What a cupin domain from Aquimarina asks of a small helical binder

The target is a cupin domain-containing protein from Aquimarina, and the binder is a 92-residue minibinder.

Target sequence: MKIFFVCIVSFLSLCNIQAQGLLKDVNSIQPDEEFDNILVKKIYSDKNASTFVIWIKKGVKPHKHLEHTEQVHILEGKAEMILGDQKLLVKAGDWITIPEQTIHAVKVIEELKVISI
Starting binder sequence: QERRERLIERFLRAMEALLRSGEEGSEELRRRLERNPEAFREFLRLYAELLLDGSYDPEVAQRKEDIMDAMSPAQRERYREIKREFLREARQ

Predicted complex (target, then binder):
């Protein structure tokens, strides 16, 4: 009887060895430390892509990425954004594609929570 | 300037010591550091600069997360302490 229970537990552990299906409530993901401007937490990462949740209180200085197109979905907040030659007002619900080699910057109006890929 | 460089150097030393700690840490993390210590140090400097500037770079964020994933729970806790101390001193 005890041996039978041990075998069951081991079998269940082996059955759980697989790629994790991902359902996450992003609303439940909150900052877990104090921060002055930017906090980054990982949602998921593998060899093909990384997905982060990011909180921004003040802004992001102008910069660009040489080999990465960034996808940004705004969950909360409002900001003024420089995207290449454009000056945009962005808000909750917006999706922004930032092509590689494109200068971009953010000035926060209302504290941001975003998904970045 | 000179104070910024001292803060960065202290962060790099603390992080290198953390990544070399193997008792409950990852042997893979130590091997990666030993294979190319100058590349690791260069990355850590990049990360420290972004922290001080309040900036974000997705490639740096991914590399930092890959390193964190290889850390033990104890190493992750220590990493958060090192980061907190670094940023606290930078605000002074």
């Amino acid at each position: 009887m005890k041996i039978f229970f041990v075998c069951i537990v081991s079998f269940l552990s082996l059955c759980n060895i697989q790629a994790q299906g991902l359902l996450k409530d992003v609303n439940s993901i909150q900052p877990d430390e104090e921060f002055d401007n930017i906090l980054v937490k990982k949602i998921y990462s593998d060899k093909n892509a990384s997905t982060f949740v990011i909180w921004i209180k003040k802004g992001v200085k102008p910069h660009k990425h040489l080999e990465h197109t960034e996808q940004v979905h705004i969950l909360e907040g409002k900001a003024e954004m420089i995207l290449g030659d454009q000056k945009l007002l962005v808000k909750a619900g917006d999706w922004i594609t930032i092509p590689e080699q494109t200068i971009h910057a953010v000035k926060v109006i209302e504290e941001l929570k975003v998904i970045s890929i | 300037q000179e104070r910024r460089e001292r803060l960065i150097e202290r962060f790099l030393r603390a992080m290198e010591a953390l990544l070399r700690s193997g008792e409950e840490g990852s042997e893979e993390l130590r091997r990666r550091l030993e294979r190319n210590p100058e590349a690791f140090r260069e990355f850590l400097r990049l990360y420290a600069e972004l922290l001080l500037d309040g900036s974000y770079d997705p490639e740096v964020a991914q590399r930092k997360e890959d390193i964190m994933d290889a850390m033990s729970p104890a190493q992750r806790e220590r990493y958060r302490e090192i980061k907190r101390e670094f940023l606290r001193e930078a605000r002074q």

Every structure and binding outcome described here is computed by a model, not measured in a laboratory, so none of it should be taken as experimental evidence.

Would you expect D57L+R91M to destabilise the binder–target complex? Asp57 sits in a loop of the binder and Arg91 near the end of its last helix. The model cannot place the parent sequence on the target with any confidence, so neither residue has contacts we can rely on. Yes, the complex is likely destabilised, and the parent sequence stays as it was. The mutant has no trustworthy placement either. Both mutations swap a charge for an oily side chain, but the contacts can't tell us whether that is the cause.

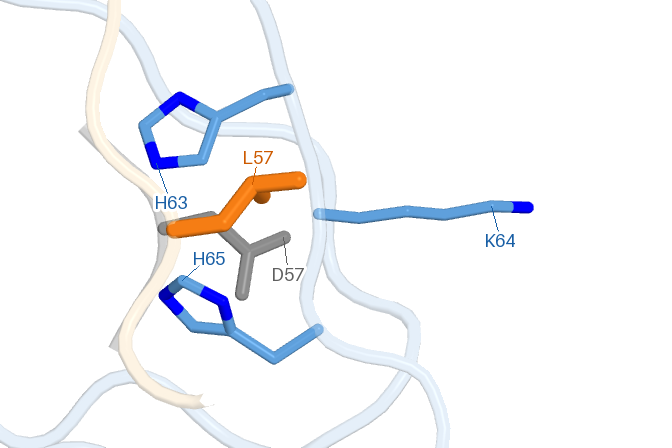
Close-up of D57L with target residues His63, Lys64 and His65; the old side chain is gray, the new one orange and the target's residues blue. Dashes in these pictures mark polar contacts in a single prediction; the description keeps to bonds found in a majority of the models.

How would Y56K+K83N change the interaction with the target? Tyr56 is a loop residue beside Asp57, and Lys83 is in the last helix. Their contacts in the parent are equally uncertain. The pair would probably weaken the interaction, so neither mutation is kept. One trades an aromatic ring for a positive charge, the other a positive charge for a neutral polar group. With no reliable pose, the reason stays open.

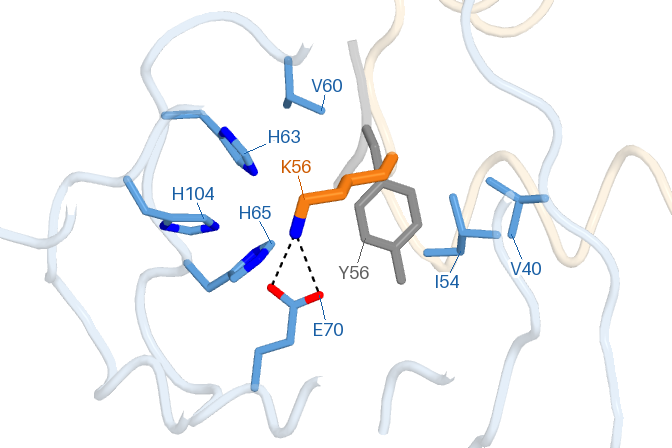
Close-up of Y56K, with target residues Val40, Ile54, Val60, His63, His65, Glu70 and His104 drawn.

How does G54K+Y56E+D57N+R91W change affinity for the target? Three of these mutations fall in one loop, and the fourth is at Arg91 in the last helix. No parent contact can be named with confidence. The set probably lowers affinity, and the parent sequence carries on unchanged. The loop gains a positive charge at 54 and a negative one at 56 while losing a negative one at 57, but the uncertain pose doesn't show which change matters.

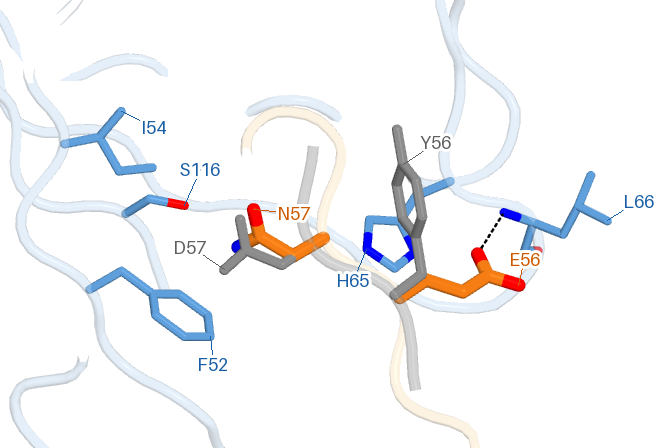
Close-up of Y56E and D57N, with target residues Phe52, Ile54, His65, Leu66 and Ser116 drawn.

Would you expect D53L+E65D+D69Y+R80E to destabilise the complex? Asp53 is in the third helix, Glu65 and Asp69 are in the fourth, and Arg80 is in the fifth. Their partners on the target, if any, are unclear. Yes, the complex is likely destabilised, so all four are dropped. E65D keeps its negative charge, while the other three remove or reverse one. The model offers no dependable contacts to separate them.

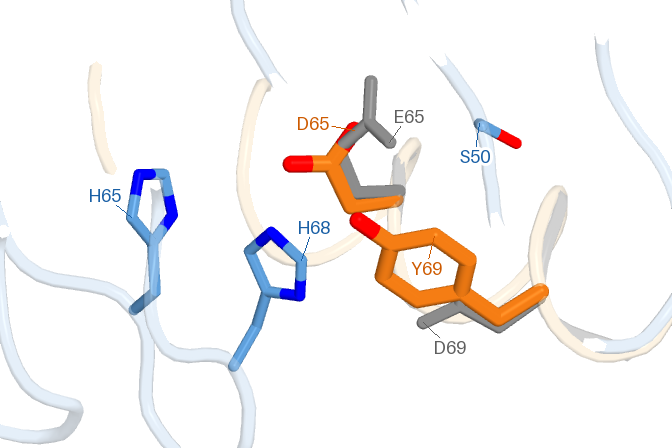
Close-up of E65D and D69Y, with target residues Ser50, His65 and His68 drawn.

How would P58S+Q62Y+K64Y+E65Q change the interaction with the target? All four sit in the fourth helix, again with no parent contacts worth trusting. The set would likely weaken the interaction, and the parent sequence remains in place. Two tyrosines bring in aromatic surface, while a positive and a negative charge disappear. Which of these costs the most can't be read from the pose.

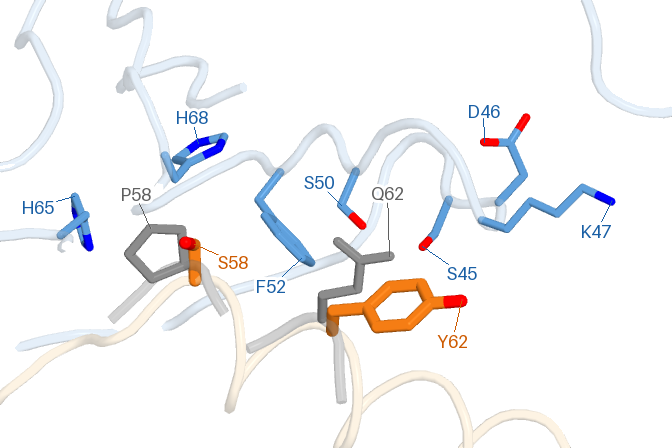
Close-up of Q62Y and P58S, with target residues Ser45, Asp46, Lys47, Ser50, Phe52, His65 and His68 drawn.

How does Y56H+E59M+E65K+R91H change affinity for the target? Here the loop tyrosine, two glutamates of the fourth helix and the arginine near the binder's end all change, each without a settled partner in the parent. Affinity is probably lowered, and none of the four is carried forward. E65K reverses a charge outright, but with the placement unsure, it can't be singled out.

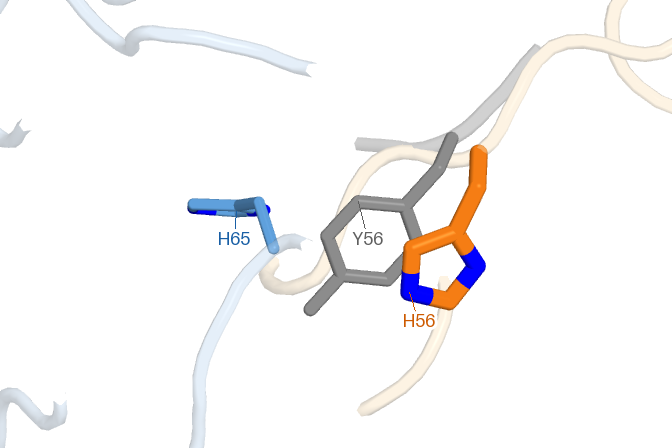
Close-up of Y56H, with target residue His65 drawn.

Would you expect D57H+R91K to destabilise the complex? Asp57 and Arg91 both return, still without confident contacts. No, complex stability likely stays about the same, and the parent sequence is kept. R91K is a gentle swap that preserves the positive charge, whereas D57H removes a negative one. The pose can't say whether either residue matters here.

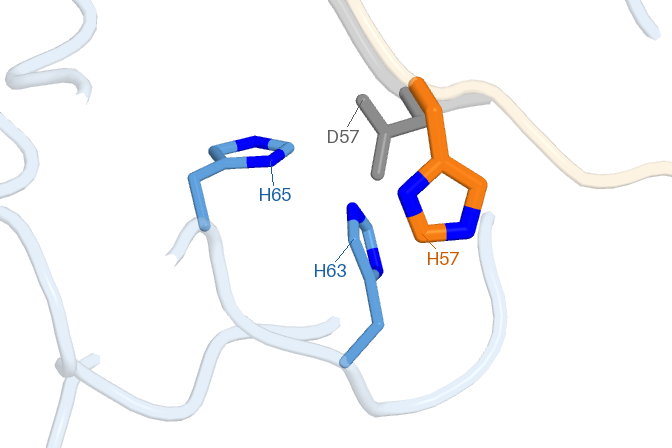
Close-up of D57H, with target residues His63 and His65 drawn.

How would D53E+P58R+K64R+R80Y change the interaction with the target? Asp53 is in the third helix, Pro58 and Lys64 are in the fourth, and Arg80 is in the fifth, none with a dependable contact so far. The set would strengthen the interaction by a large predicted margin, and it becomes the new parent sequence. The model now places the binder with confidence. Arg58 pairs its charge with the target's Glu70, hydrogen-bonds to Ser116 and to the backbone of Ser50, and lies against Phe52, His65 and His68. Arg64 forms a salt bridge with Glu33 and a hydrogen bond to the backbone of Val40, despite the like charge of nearby Lys41. Tyr80 rests on Glu33, and the backbone of Glu53 hydrogen-bonds to Lys61. The new arginines likely help by meeting the target's acids, though the four mutations came together and can't be ranked.

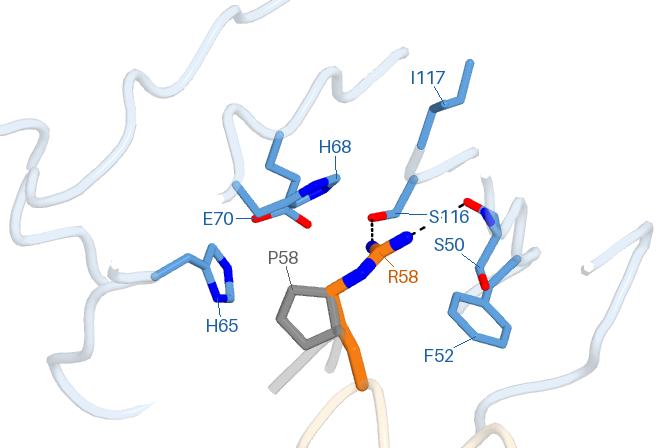
Close-up of P58R, with target residues Ser50, Phe52, His65, His68, Glu70, Ser116 and Ile117 drawn.

How does R64F+Y80Q change affinity for the target? In the parent sequence, Arg64 bridges to Glu33 and hydrogen-bonds to the backbone of Val40, while Tyr80 leans on Glu33. Affinity is probably lowered, and by a lot, so the parent stands. Phe64 finds no steady partner and Gln80 only grazes Glu33. Contacts made elsewhere by Glu53, Ala61 and Gln62 vanish too. A likely reason is that phenylalanine has no charge to offer Glu33.

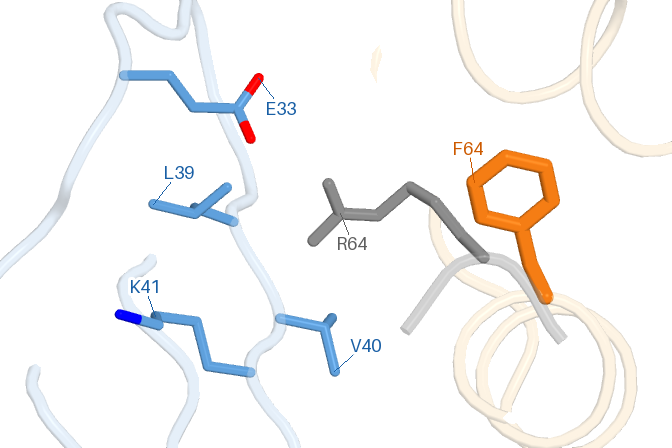
Close-up of R64F, with target residues Glu33, Leu39, Val40 and Lys41 drawn.

Would you expect K83Y+R84Y to destabilise the complex? These neighbours in the last helix face the target's acidic loop: Lys83 forms a salt bridge with Glu33 and a hydrogen bond to the backbone of Glu34, and Arg84 lies against Glu34. Yes, the complex is likely destabilised, strongly so, and both mutations are rejected. Yet the tyrosines are hardly idle. Both touch Glu33 and hydrogen-bond to the backbone of Glu34, and Tyr80 gains a hydrogen bond to Glu33. What goes missing is Lys83's salt bridge, along with Arg64's hydrogen bond to Val40. Losing positive charge beside two glutamates probably outweighs the added aromatic contact.

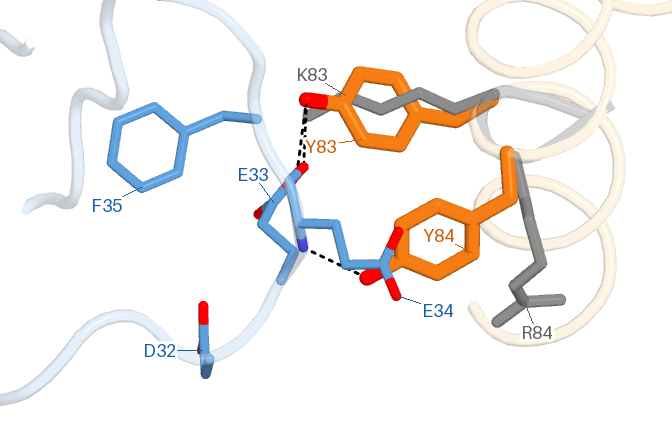
Close-up of K83Y and R84Y, with target residues Asp32, Glu33, Glu34 and Phe35 drawn.

How would Y80A+K83H change the interaction with the target? Tyr80 rests on Glu33, and Lys83 holds the same glutamate by a salt bridge while hydrogen-bonding to the backbone of Glu34. The pair would likely weaken the interaction, so the parent sequence is retained. Ala80 has no steady contact, His83 only brushes Glu33 and Glu34, and Arg64 again loses its hydrogen bond to Val40. The plausible cause is a looser hold on Glu33, since alanine is small and histidine is a less dependable positive charge than lysine.

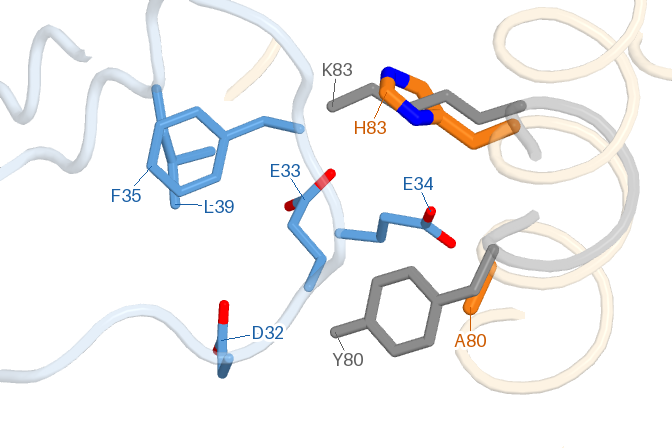
Close-up of K83H and Y80A, with target residues Asp32, Glu33, Glu34, Phe35 and Leu39 drawn.

How does S55N+E65W change affinity for the target? Ser55, in the loop, just grazes Ile38. Glu65 does more: it bridges to Lys41, lies along Lys41 and Lys42, and hydrogen-bonds to the backbone of Lys42. Affinity is probably lowered, and neither mutation is kept. Trp65 still covers both lysines, reaches Phe52 and hydrogen-bonds to the backbone of Val40, while Asn55 makes only glancing contacts. However, tryptophan can't replace the negative charge that paired with Lys41, which may explain the loss. Contacts from Glu53, Ala61 and Gln62 also disappear.

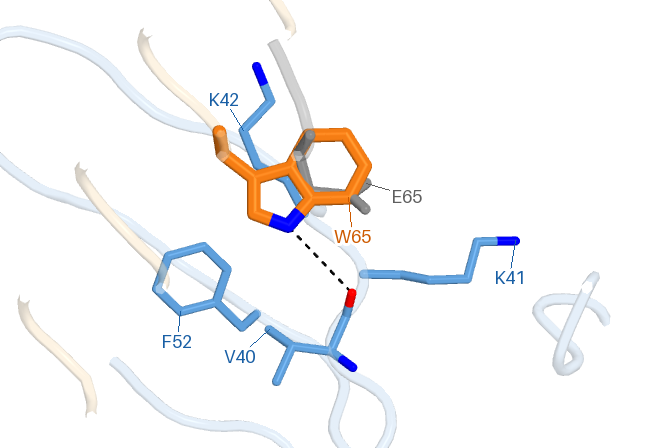
Close-up of E65W, with target residues Val40, Lys41, Lys42 and Phe52 drawn.

Would you expect S55Y+Y56H+R58V+Q62E to destabilise the complex? Tyr56 lies against Ile38, Val40 and Ile54 and hydrogen-bonds to Glu70. Arg58 bridges to Glu70 and touches Phe52, His65 and His68, with hydrogen bonds to Ser116 and the backbone of Ser50. Gln62 hydrogen-bonds to Ser45, and Ser55 hardly meets the target. Yes, the complex is likely destabilised, by a wide margin, and the parent sequence holds. His56 keeps Val40 and Ile54 but loses Ile38 and Glu70, Val58 keeps only Phe52, and Glu62 turns to Ser50 and Phe52. A new salt bridge from Glu53 to Lys61 doesn't make up for this. Valine can't pair with Glu70, a probable part of the cost, though four mutations share it.

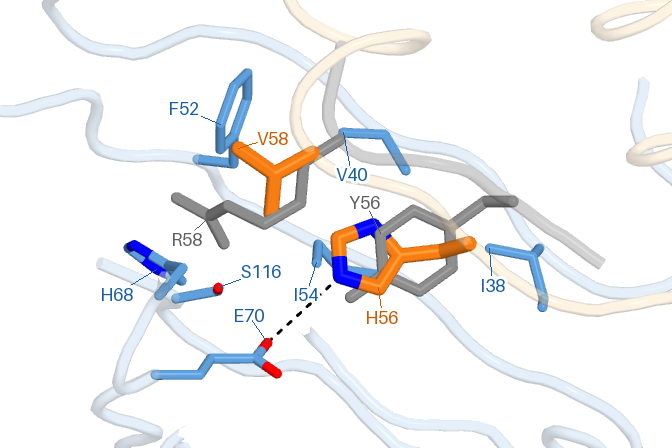
Close-up of Y56H and R58V, with target residues Ile38, Val40, Phe52, Ile54, His68, Glu70 and Ser116 drawn.

How would A17E+Q62R change the interaction with the target? Ala17, in the first helix, has no steady contact with the target, and Gln62 hydrogen-bonds to Ser45. The pair would strengthen the interaction, with a large predicted gain, and becomes the new parent sequence. Arg62 now lies against Ser45 and Phe52, while Glu17 still touches nothing steadily and Arg84 no longer lies against Glu34. Arginine's longer side chain may help cover Phe52, but these modest changes don't fully explain so large a gain.

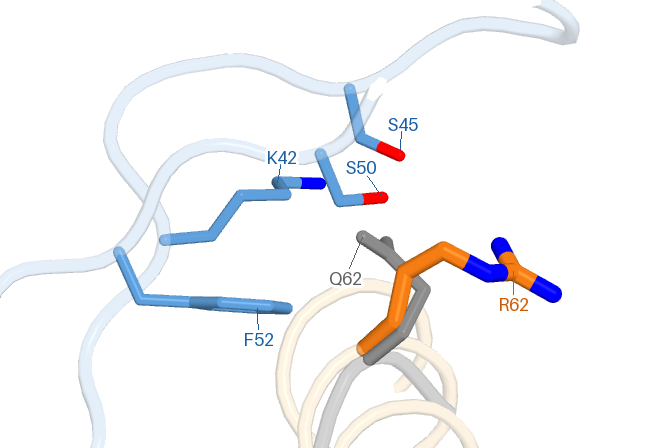
Close-up of Q62R, with target residues Lys42, Ser45, Ser50 and Phe52 drawn.

How does R64D+D66E change affinity for the target? Arg64 bridges to Glu33, with Lys41 close by, and Asp66 bridges to Lys42. Affinity is probably much lower, so both are discarded. The model loses its confident placement, leaving no new contacts to describe. D66E keeps its charge, but R64D sets a negative side chain where a positive one met Glu33, a likely source of trouble.

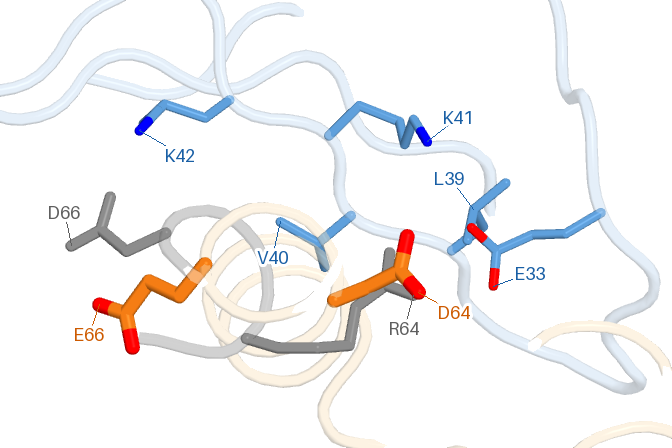
Close-up of R64D and D66E, with target residues Glu33, Leu39, Val40, Lys41 and Lys42 drawn.

Would you expect G54L+M68V to destabilise the complex? Gly54, in the loop, hydrogen-bonds to Asn37 through its backbone, and Met68, in the fourth helix, only skims Glu33 and Lys41. No, the complex is likely stabilised, and the pair joins the parent sequence. Leu54 keeps the backbone hydrogen bond and adds side-chain contact with Asn37, while Val68 touches nothing steadily. The extra contact at 54 may account for the gain, though M68V wasn't tested apart from it.

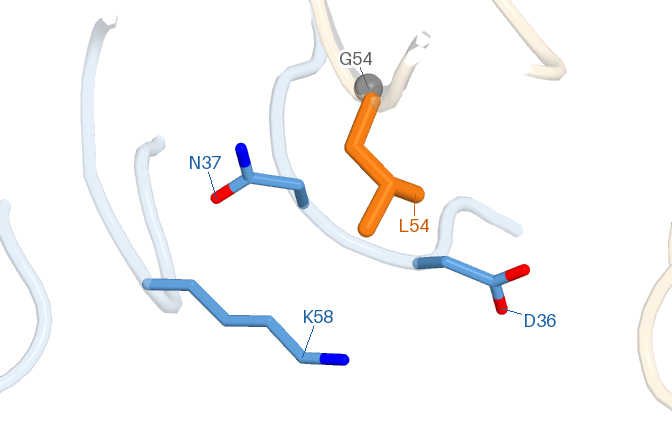
Close-up of G54L, with target residues Asp36, Asn37 and Lys58 drawn.

How would Y47M+R84I change the interaction with the target? Tyr47, in the third helix, barely meets Glu33, while Arg84 now forms a salt bridge with Glu34. The pair would weaken the interaction severely, by prediction, and the parent sequence is unchanged. No confident placement survives. Isoleucine has no charge to pair with Glu34, which probably contributes, but Y47M changed at the same time.

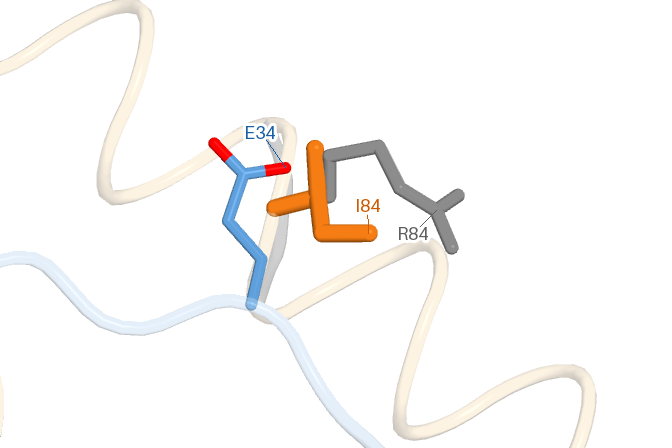
Close-up of R84I, with target residue Glu34 drawn.

The best design overall is therefore the parent sequence that took in G54L+M68V, on top of A17E+Q62R and D53E+P58R+K64R+R80Y. It is predicted to bind far better than the starting design.

Final binder sequence: QERRERLIERFLRAMEELLRSGEEGSEELRRRLERNPEAFREFLRLYAELLLELSYDREVARRREDIVDAMSPAQRERYYEIKREFLREARQ

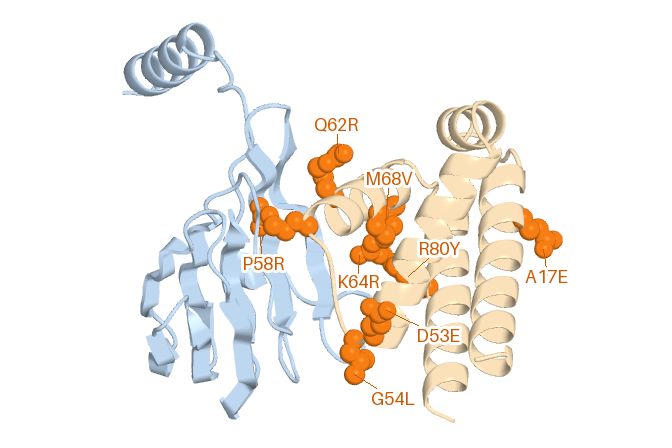
The whole final complex, with the target in pale blue, the binder in pale orange and the side chains that differ from the start as orange spheres.

What does this target want from a binder? The predictions favor matching its charges patch by patch. Its acidic loop, around Glu33, Glu34 and Asp36, calls for positive side chains: the binder's Arg64, Lys83, Arg84 and Arg91 all form salt bridges there. Tyrosine at 83 and 84, phenylalanine or aspartate at 64, and isoleucine at 84 all appeared in steps that fared far worse. Tyr80 suits the same patch as an aromatic partner, and glutamine or alanine there went with losses. At 91, lysine came out about even, in company with another mutation.

The neighbouring lysines, Lys41 and Lys42, call for negative side chains: Glu65, Asp66 and Asp69 in the final pose. Tryptophan at 65 gained contacts yet came with a worse prediction, so surface contact alone seems a poor substitute for charge.

Around Phe52 and Glu70, the predictions favor arginine at 58, which can meet both, and arginine at 62, which covers Phe52. Tyr56 fits the oily patch of Ile38, Val40, Ile54 and Val60, and every replacement tried there came in a losing set. At 54, leucine looks better than glycine.

What to avoid, then, is giving up a charge that already has a partner, even for a larger or more aromatic side chain. Since every step changed at least two residues, these remain leanings rather than proofs, and testing the mutations one at a time would sharpen them.